The target was an ABM domain-containing protein from Bacillales, or possibly one domain of it, with the sequence: MSQFSLFGKFTVEEENRDLLADILLEAAESMKEQEACEVYIVSVSESEADAVYVYETWRDEEAHQASLSLEVTQKLISRAKPIITGMERIQSLKTLGGKGV

The starting binder was a 73-residue minibinder: QNPNRKLSAGEAIRELRRLVRLIREKSAAGEKDYSFWFNSLGDLTSIRRRSPEPVSPEVERLYREAIELIRSL

The site on the target comprised helical residues (Gln65, Leu68, Ser69, Gln74, Ile77, Ser78 and Ala80 to Ile83), the loop residue Ile84 and strand residues (Phe10 and Thr85 to Arg89). The binder faced it mainly with its second helix, assisted by the preceding loop and the third helix. All structures were modelled, and every verdict on binding came from a computed interface score rather than an experiment.

Each mutant was built on, and compared with, the current lead, initially the starting design. Replaced residues always belong to the binder, and the partners named for them belong to the target.

## Mutant 1: D33Q + Y34F

Asp33, in the loop before the second helix, hydrogen-bonded to target Ser69 and Gln74. Tyr34, in that helix, lay against Gln74, Ile77, Ser78 and Lys81, and its backbone bonded to Gln74. Predicted binding was reduced. The mutant could not be placed reliably on the target, so it was unclear whether the lost charge or the lost hydroxyl mattered more.

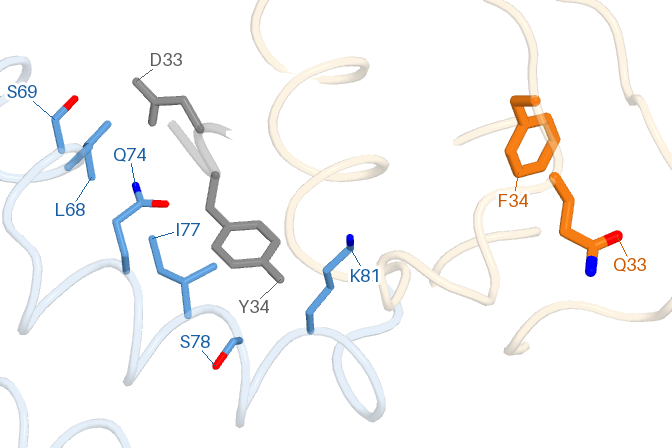
Y34F and D33Q overlaid on the earlier pose near target Ser69, Gln74, Ile77 and Lys81, with old side chains gray, new ones orange and target residues blue. Dashes in these pictures mark polar contacts in a single prediction; the text counts only contacts that most of the models share.

## Mutant 2: L41A + I70M

Leu41, in the second helix, covered target Ile84, Gly86 and Met87, while Ile70, in the third, made a backbone hydrogen bond to Lys81. The pair was predicted to be deleterious. No dependable binding mode emerged, though alanine may have been too small to cover this nonpolar patch.

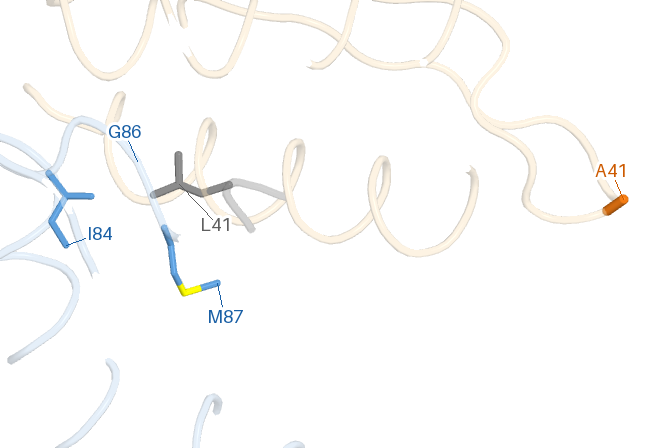
L41A superimposed on the earlier pose beside target Ile84, Gly86 and Met87.

## Mutant 3: D33E + W37N

Asp33 bonded to target Ser69 and Gln74, and Trp37 of the second helix rested against Ile77 and Lys81. This mutant was inferior by the score. Its placement was uncertain, but trading a large ring for a small amide, with nothing to compensate, plausibly cost nonpolar contact.

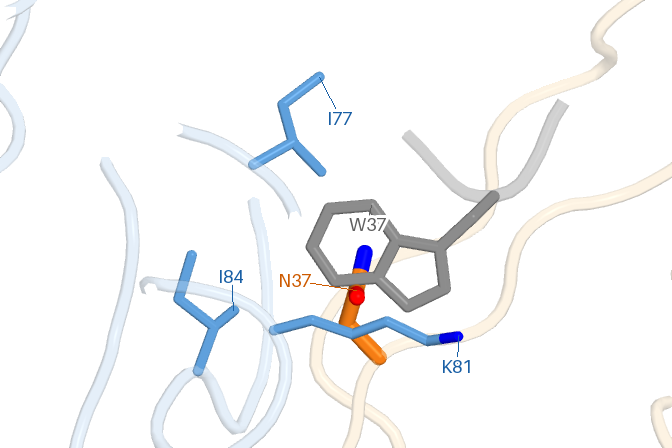
W37N overlaid on the earlier pose with target Ile77, Lys81 and Ile84.

## Mutant 4: Y34L + L41W

Tyr34 lay along the target helix from Gln74 to Lys81, and Leu41 met Ile84, Gly86 and Met87. Predicted binding was greatly improved, and this mutant became the current lead.

Leu34 kept all four of the tyrosine's packing partners, and Trp41 lay over Gly86 and Met87. Binder Trp37 now reached Ile84, although binder Thr45 lost its hold on Met87 and binder Arg49 its salt bridge to Glu88. Glycine has no side chain, so target Gly86 probably offered a flat surface suited to a broad indole ring. The two replacements could not be credited separately.

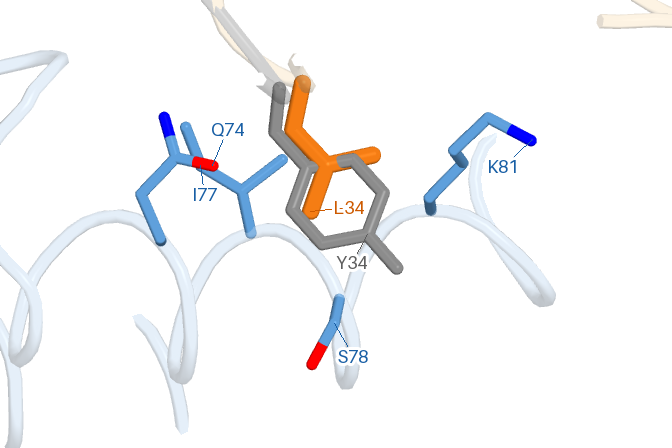
Y34L beside target Gln74, Ile77, Ser78 and Lys81.

## Mutant 5: S35E + W41L

Ser35, in the second helix, touched target Leu68, and Trp41 covered Gly86 and Met87. The combination was predicted to be very harmful. The model settled on no trustworthy arrangement. Either a charge beside Leu68 or reduced coverage of the strand could have been responsible.

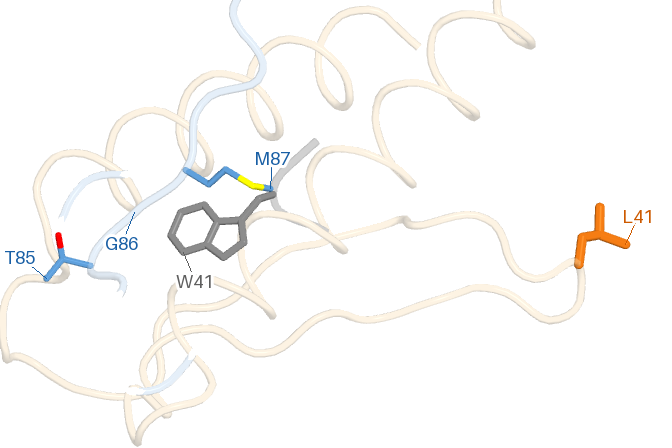
W41L superimposed on the earlier pose at target Thr85, Gly86 and Met87.

## Mutant 6: W37Y + F38Y + R71V

Trp37 contacted target Ile77, Lys81 and Ile84, and its neighbour Phe38 sat among Phe10, Leu68 and Met87. Arg71, in the third helix, bonded to the backbone of Thr85. Predicted binding was much weaker, and the complex was too uncertain to yield contacts. Tyr38 might have put a hydroxyl in nonpolar surroundings, and valine has no side-chain donor to replace that of arginine.

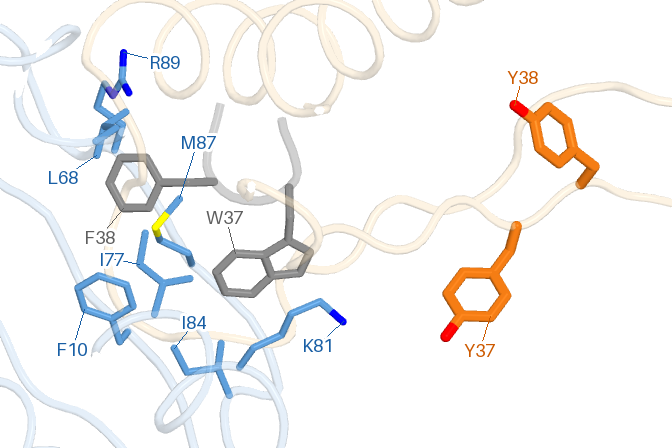
F38Y and W37Y overlaid on the earlier pose near target Phe10, Leu68, Ile77 and Met87.

## Mutant 7: F38L + G42F + R49N

Phe38 touched target Phe10, Leu68 and Met87. Further along the second helix, Gly42 only grazed Met87 and Arg89, and Arg49 was marginally near Ile90 and Gln91. The mutant was superior by the score, and all three replacements were carried forward.

Leu38 retained Leu68 and Met87, while Phe42 took over Phe10 and also engaged Met87, Glu88 and Arg89. Asn49 hydrogen-bonded to Glu88, and binder Asn4 and Asn39 gained bonds to target Gln91 and Gln65, respectively. The new ring probably filled space that glycine had left empty, perhaps helped by the smaller residue one turn away at 38.

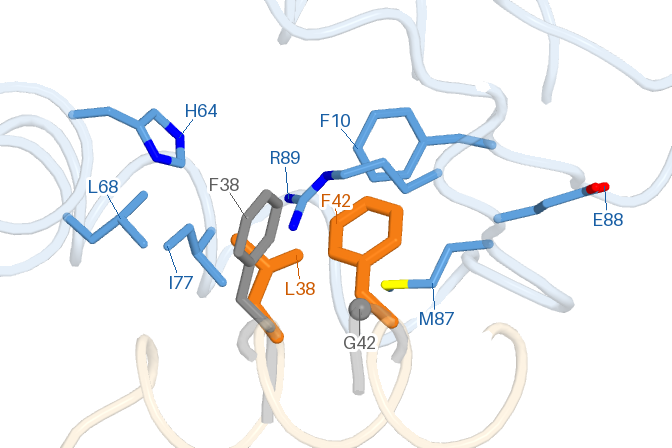
F38L and G42F among target Phe10, Leu68, Met87, Glu88 and Arg89.

## Mutant 8: D33H + S35Q + W41L

In the current lead, Asp33 bonded to target Gln74, Ser35 touched Leu68, and Trp41 spanned Ile84 through Met87. Predicted binding was sharply reduced. The binder shifted, with His33 finding no stable partner, Gln35 bonding to Gln65 and Leu41 missing Thr85. Binder Leu34 also lost its backbone bond to Gln74, suggesting a looser grip on the target helix as well as the strand.

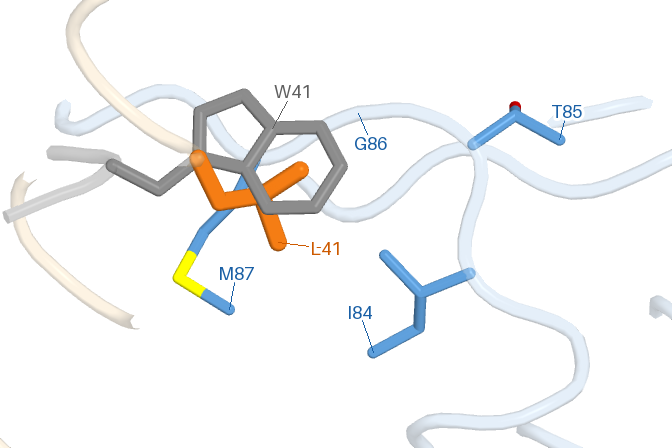
W41L against target Ile84, Thr85, Gly86 and Met87.

## Mutant 9: D33P + S35T + W41Y

The same three positions were varied, with Asp33 at target Gln74, Ser35 at Leu68 and Trp41 along the strand. These replacements were predicted to be strongly deleterious. In a displaced pose, Pro33 made no lasting contact and Thr35 only brushed Gln65 and Leu68. Tyr41 bonded to the Ile84 backbone but missed Thr85. An aromatic ring with an extra hydrogen bond apparently could not offset the lost contacts.

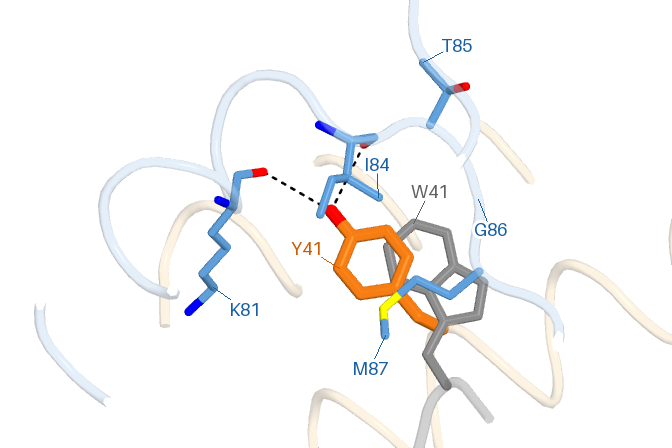
W41Y near target Lys81 and Ile84 through Met87.

## Mutant 10: W37L + F42D

Trp37 touched target Ile77, Lys81, Ile84 and Met87, and Phe42 lay against Phe10, Met87, Glu88 and Arg89. By the score, the mutant was far inferior. The binder moved, and Leu37 kept only Ile77 and Lys81. Asp42 touched Arg89 and bonded to its backbone but formed no salt bridge, a seemingly poor exchange for covering Phe10 and Met87.

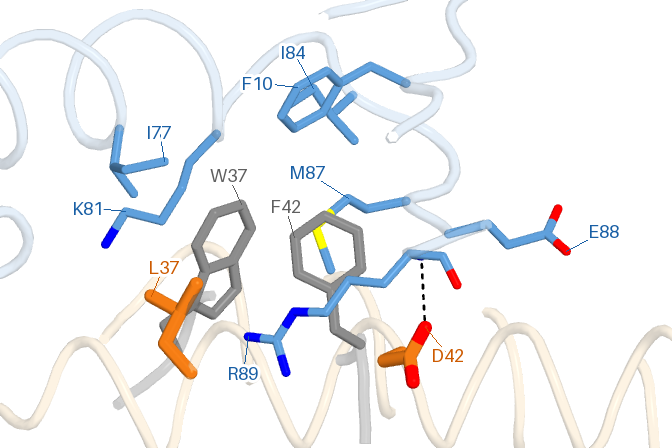
F42D and W37L with target Phe10, Ile77, Lys81, Met87 and Arg89.

## Mutant 11: P3L + F42V

Pro3, in the N-terminal loop, scarcely reached target Ser92, whereas Phe42 contacted Phe10 and Met87 through Arg89. Predicted binding was weaker. The pose changed, Leu3 had no consistent partner, and Val42 held only Met87. Valine was nonpolar but probably too short to bridge to Phe10.

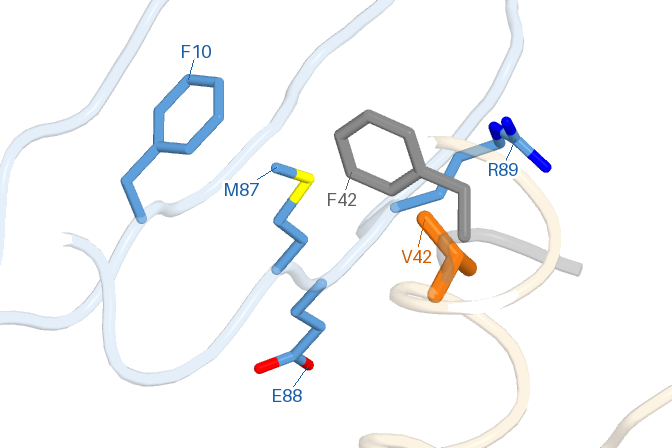
F42V facing target Phe10, Met87, Glu88 and Arg89.

## Mutant 12: N4S + S35T + N49R

Asn4, in the N-terminal loop, bonded to target Gln91, Ser35 touched Leu68, and Asn49 bonded to Glu88. A large drop in predicted binding followed. Ser4 lost contact and Thr35 was only marginally near Leu68 and Gln74. Arg49 formed a salt bridge with Glu88, but binder Asp33 and Leu34 lost their bonds to Gln74, and binder Lys32 approached the like-charged Lys81. Those changes likely outweighed one peripheral ion pair.

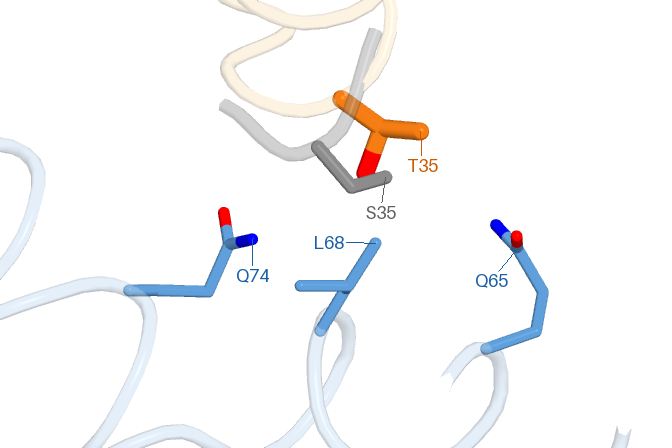
S35T near target Gln65, Leu68 and Gln74.

## Mutant 13: D33H + F42L

Asp33 bonded to target Gln74, and Phe42 bridged Phe10 and the Met87 to Arg89 segment. The pair was predicted to be highly harmful. His33 was disengaged, Leu42 touched only Arg89, and binder Trp41 lost Ile84. Hydrophobicity alone seemed insufficient at 42, although the missing aspartate may have shared the blame.

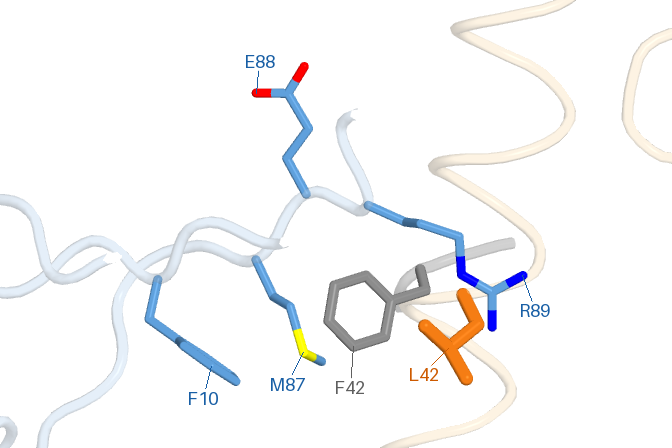
F42L beside target Phe10, Met87, Glu88 and Arg89.

## Mutant 14: L34N + L38K + T45D

Leu34 lined the target helix from Gln74 to Lys81, Leu38 touched Leu68 and Met87, and Thr45, also in the second helix, bonded to the Met87 backbone. Predicted binding was greatly reduced. Asn34 bonded to Gln74 but lay against Ile77 alone, Lys38 brought a charge to Leu68 and Met87, and Asp45 sat close to Glu88. Lost packing, partial burial of a charge and repulsion between acids were all plausible causes.

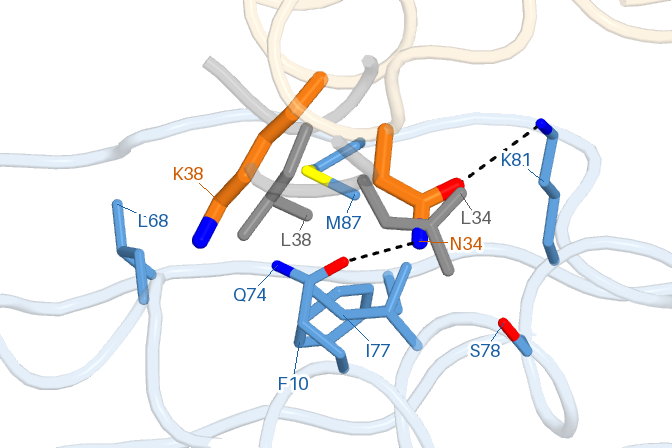
L34N and L38K with target Leu68, Gln74, Ile77 and Met87.

## Mutant 15: K32R + W37L

Lys32, in the loop, made only glancing contact with target Gln74, while Trp37 touched Ile77, Lys81, Ile84 and Met87. The mutant proved inferior by the score. Arg32 found no regular partner, Leu37 retained only Lys81, and the repositioned binder lost hydrogen bonds to Gln74. With just a leucine at 38, this region probably lacked the bulk to reach across the target's nonpolar surface.

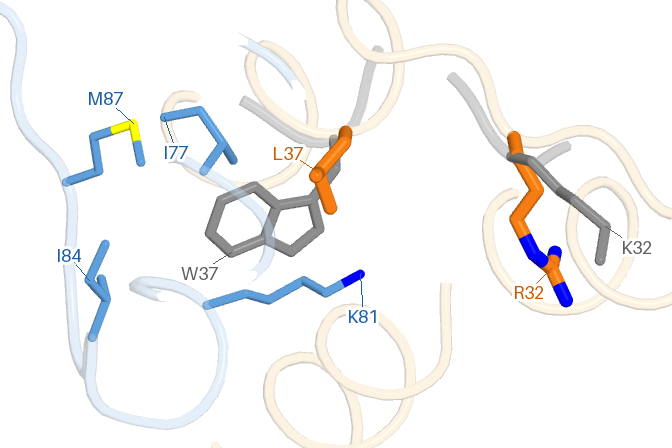
W37L and K32R with target Ile77, Lys81, Ile84 and Met87.

## Mutant 16: S35D + N39K + F42W

Ser35 touched target Leu68, Asn39 bonded to Gln65 one turn further on, and Phe42 met Phe10 and the strand. Predicted binding was far weaker. Asp35 only skimmed Gln74, Lys39 made no persistent contact, and Trp42 touched Leu68 in place of all four former partners. The indole may have been too large for the phenylalanine's niche, though its effect was not isolated.

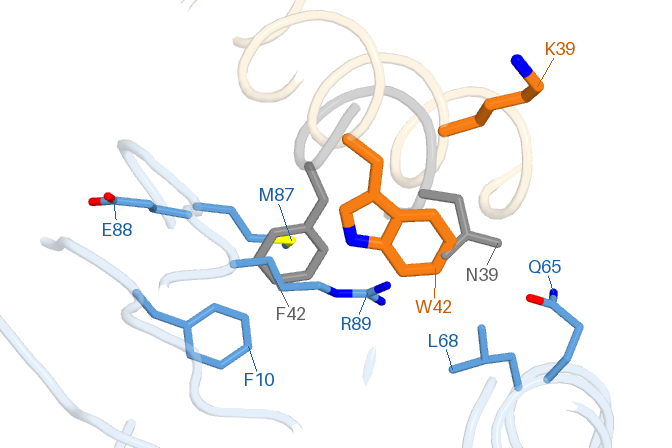
F42W and N39K near target Phe10, Gln65, Leu68 and Met87.

## Mutant 17: K32H + F42M

Lys32 lay at the fringe of target Gln74, and Phe42 rested on Phe10, Met87, Glu88 and Arg89. These replacements were predicted to be markedly deleterious. His32 stayed unengaged and Met42 hardly reached Arg89, while binder Thr45 picked up Glu88 and Arg89. Since Lys32 had contributed little contact, the likelier cause was that flexible methionine could not stand in for a flat ring.

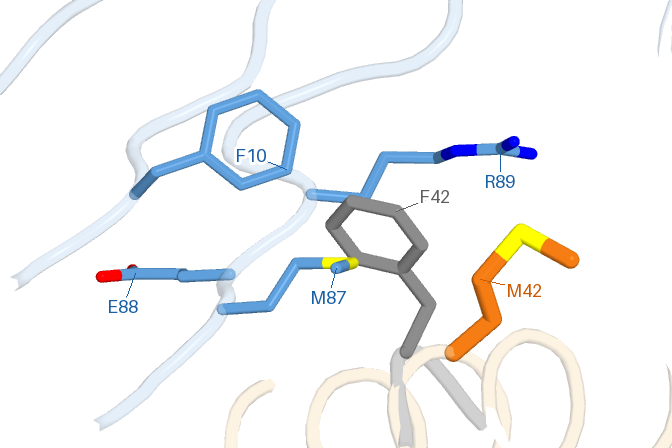
F42M with target Phe10, Met87, Glu88 and Arg89.

## Mutant 18: L34T + W41S + F42Q

Leu34 lay along the target helix, Trp41 covered Ile84 through Met87, and Phe42 extended from Phe10 to Arg89. Predicted binding fell steeply. The binder was displaced, Thr34 kept only a hydrogen bond to Gln74, and Ser41 and Gln42 each touched only Met87. Three smaller, polar side chains presumably left much of the hydrophobic site uncovered.

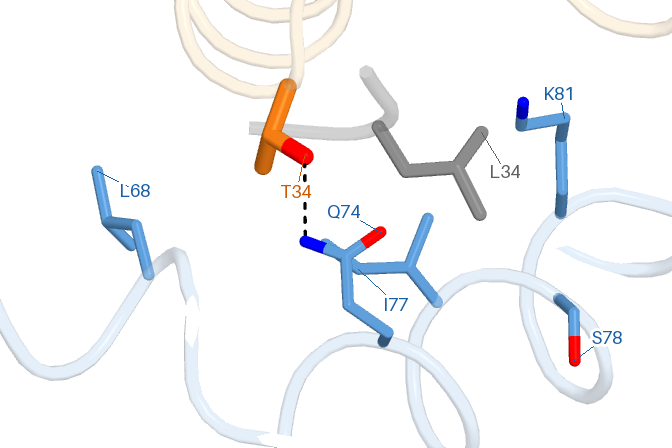
L34T beside target Leu68, Gln74, Ile77, Ser78 and Lys81.

## Mutant 19: W37F + L38W

Trp37 contacted target Ile77, Lys81, Ile84 and Met87, and Leu38 contacted Leu68 and Met87. The pair was predicted to be beneficial, and the mutant became the current lead.

Phe37 had no stable target contact, but Trp38 reached Phe10, Leu68, Ile77, Ile84 and Met87. Binder Asp33 regained Ser69, while the hydrogen bonds from binder Asn4 to Gln91 and from Asn49 to Glu88 disappeared. Tryptophan seemed better placed at 38, where one ring joined the nonpolar residues of the target's helices, loop and strands. This would explain why Trp37 could be given up here but not in earlier mutants, although neither replacement was tested alone.

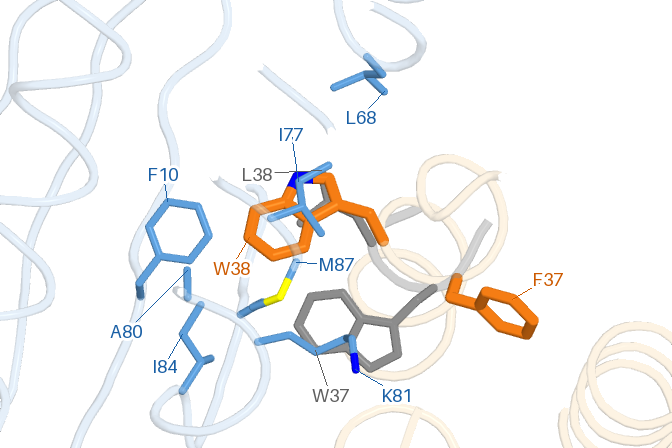
L38W and W37F among target Phe10, Leu68, Ile77, Ile84 and Met87.

## Final design and requirements of the site

Mutant 19 was the best design overall, with a confidently modelled interface and much stronger predicted binding than the starting design. It carried Y34L + W37F + F38W + L41W + G42F + R49N: QNPNRKLSAGEAIRELRRLVRLIREKSAAGEKDLSFFWNSWFDLTSIRNRSPEPVSPEVERLYREAIELIRSL

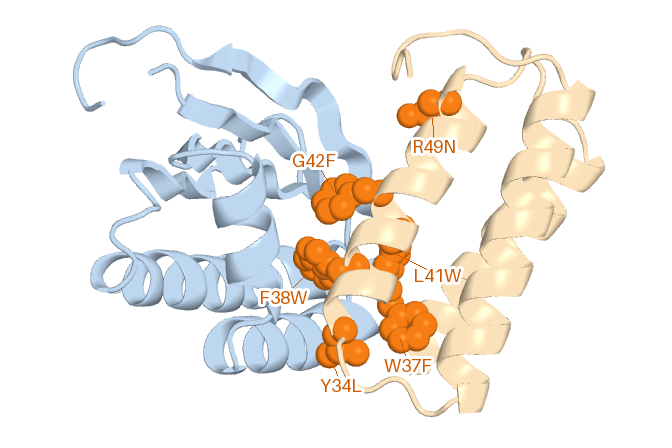
The whole final complex, with the target pale blue, the binder pale orange and side chains that differ from the start shown as orange spheres.

Every mutant combined replacements, so preferences at single positions remained inferences. The predictions favored a hydrophobic stripe along the binder's second helix: leucine at 34 against target Ile77 and its neighbours, tryptophan at 38 among Phe10, Leu68, Ile77, Ile84 and Met87, tryptophan at 41 over Gly86, and phenylalanine at 42 between Phe10 and the Met87 to Arg89 segment.

Around that stripe, they favored keeping Asp33 for target Ser69 and Gln74, a small Ser35 beside Leu68, Asn39 for Gln65 and Thr45 for the Met87 backbone. Binder Ile70 and Arg71 added hydrogen bonds along target Lys81 to Ile84.

The predictions disfavored polar or charged side chains in the stripe, smaller residues at 41, any tested substitute for Phe42, an acid at 45 next to target Glu88, and removal of Trp37 without a large ring at 38. An added hydrogen bond or salt bridge did not make up for lost packing.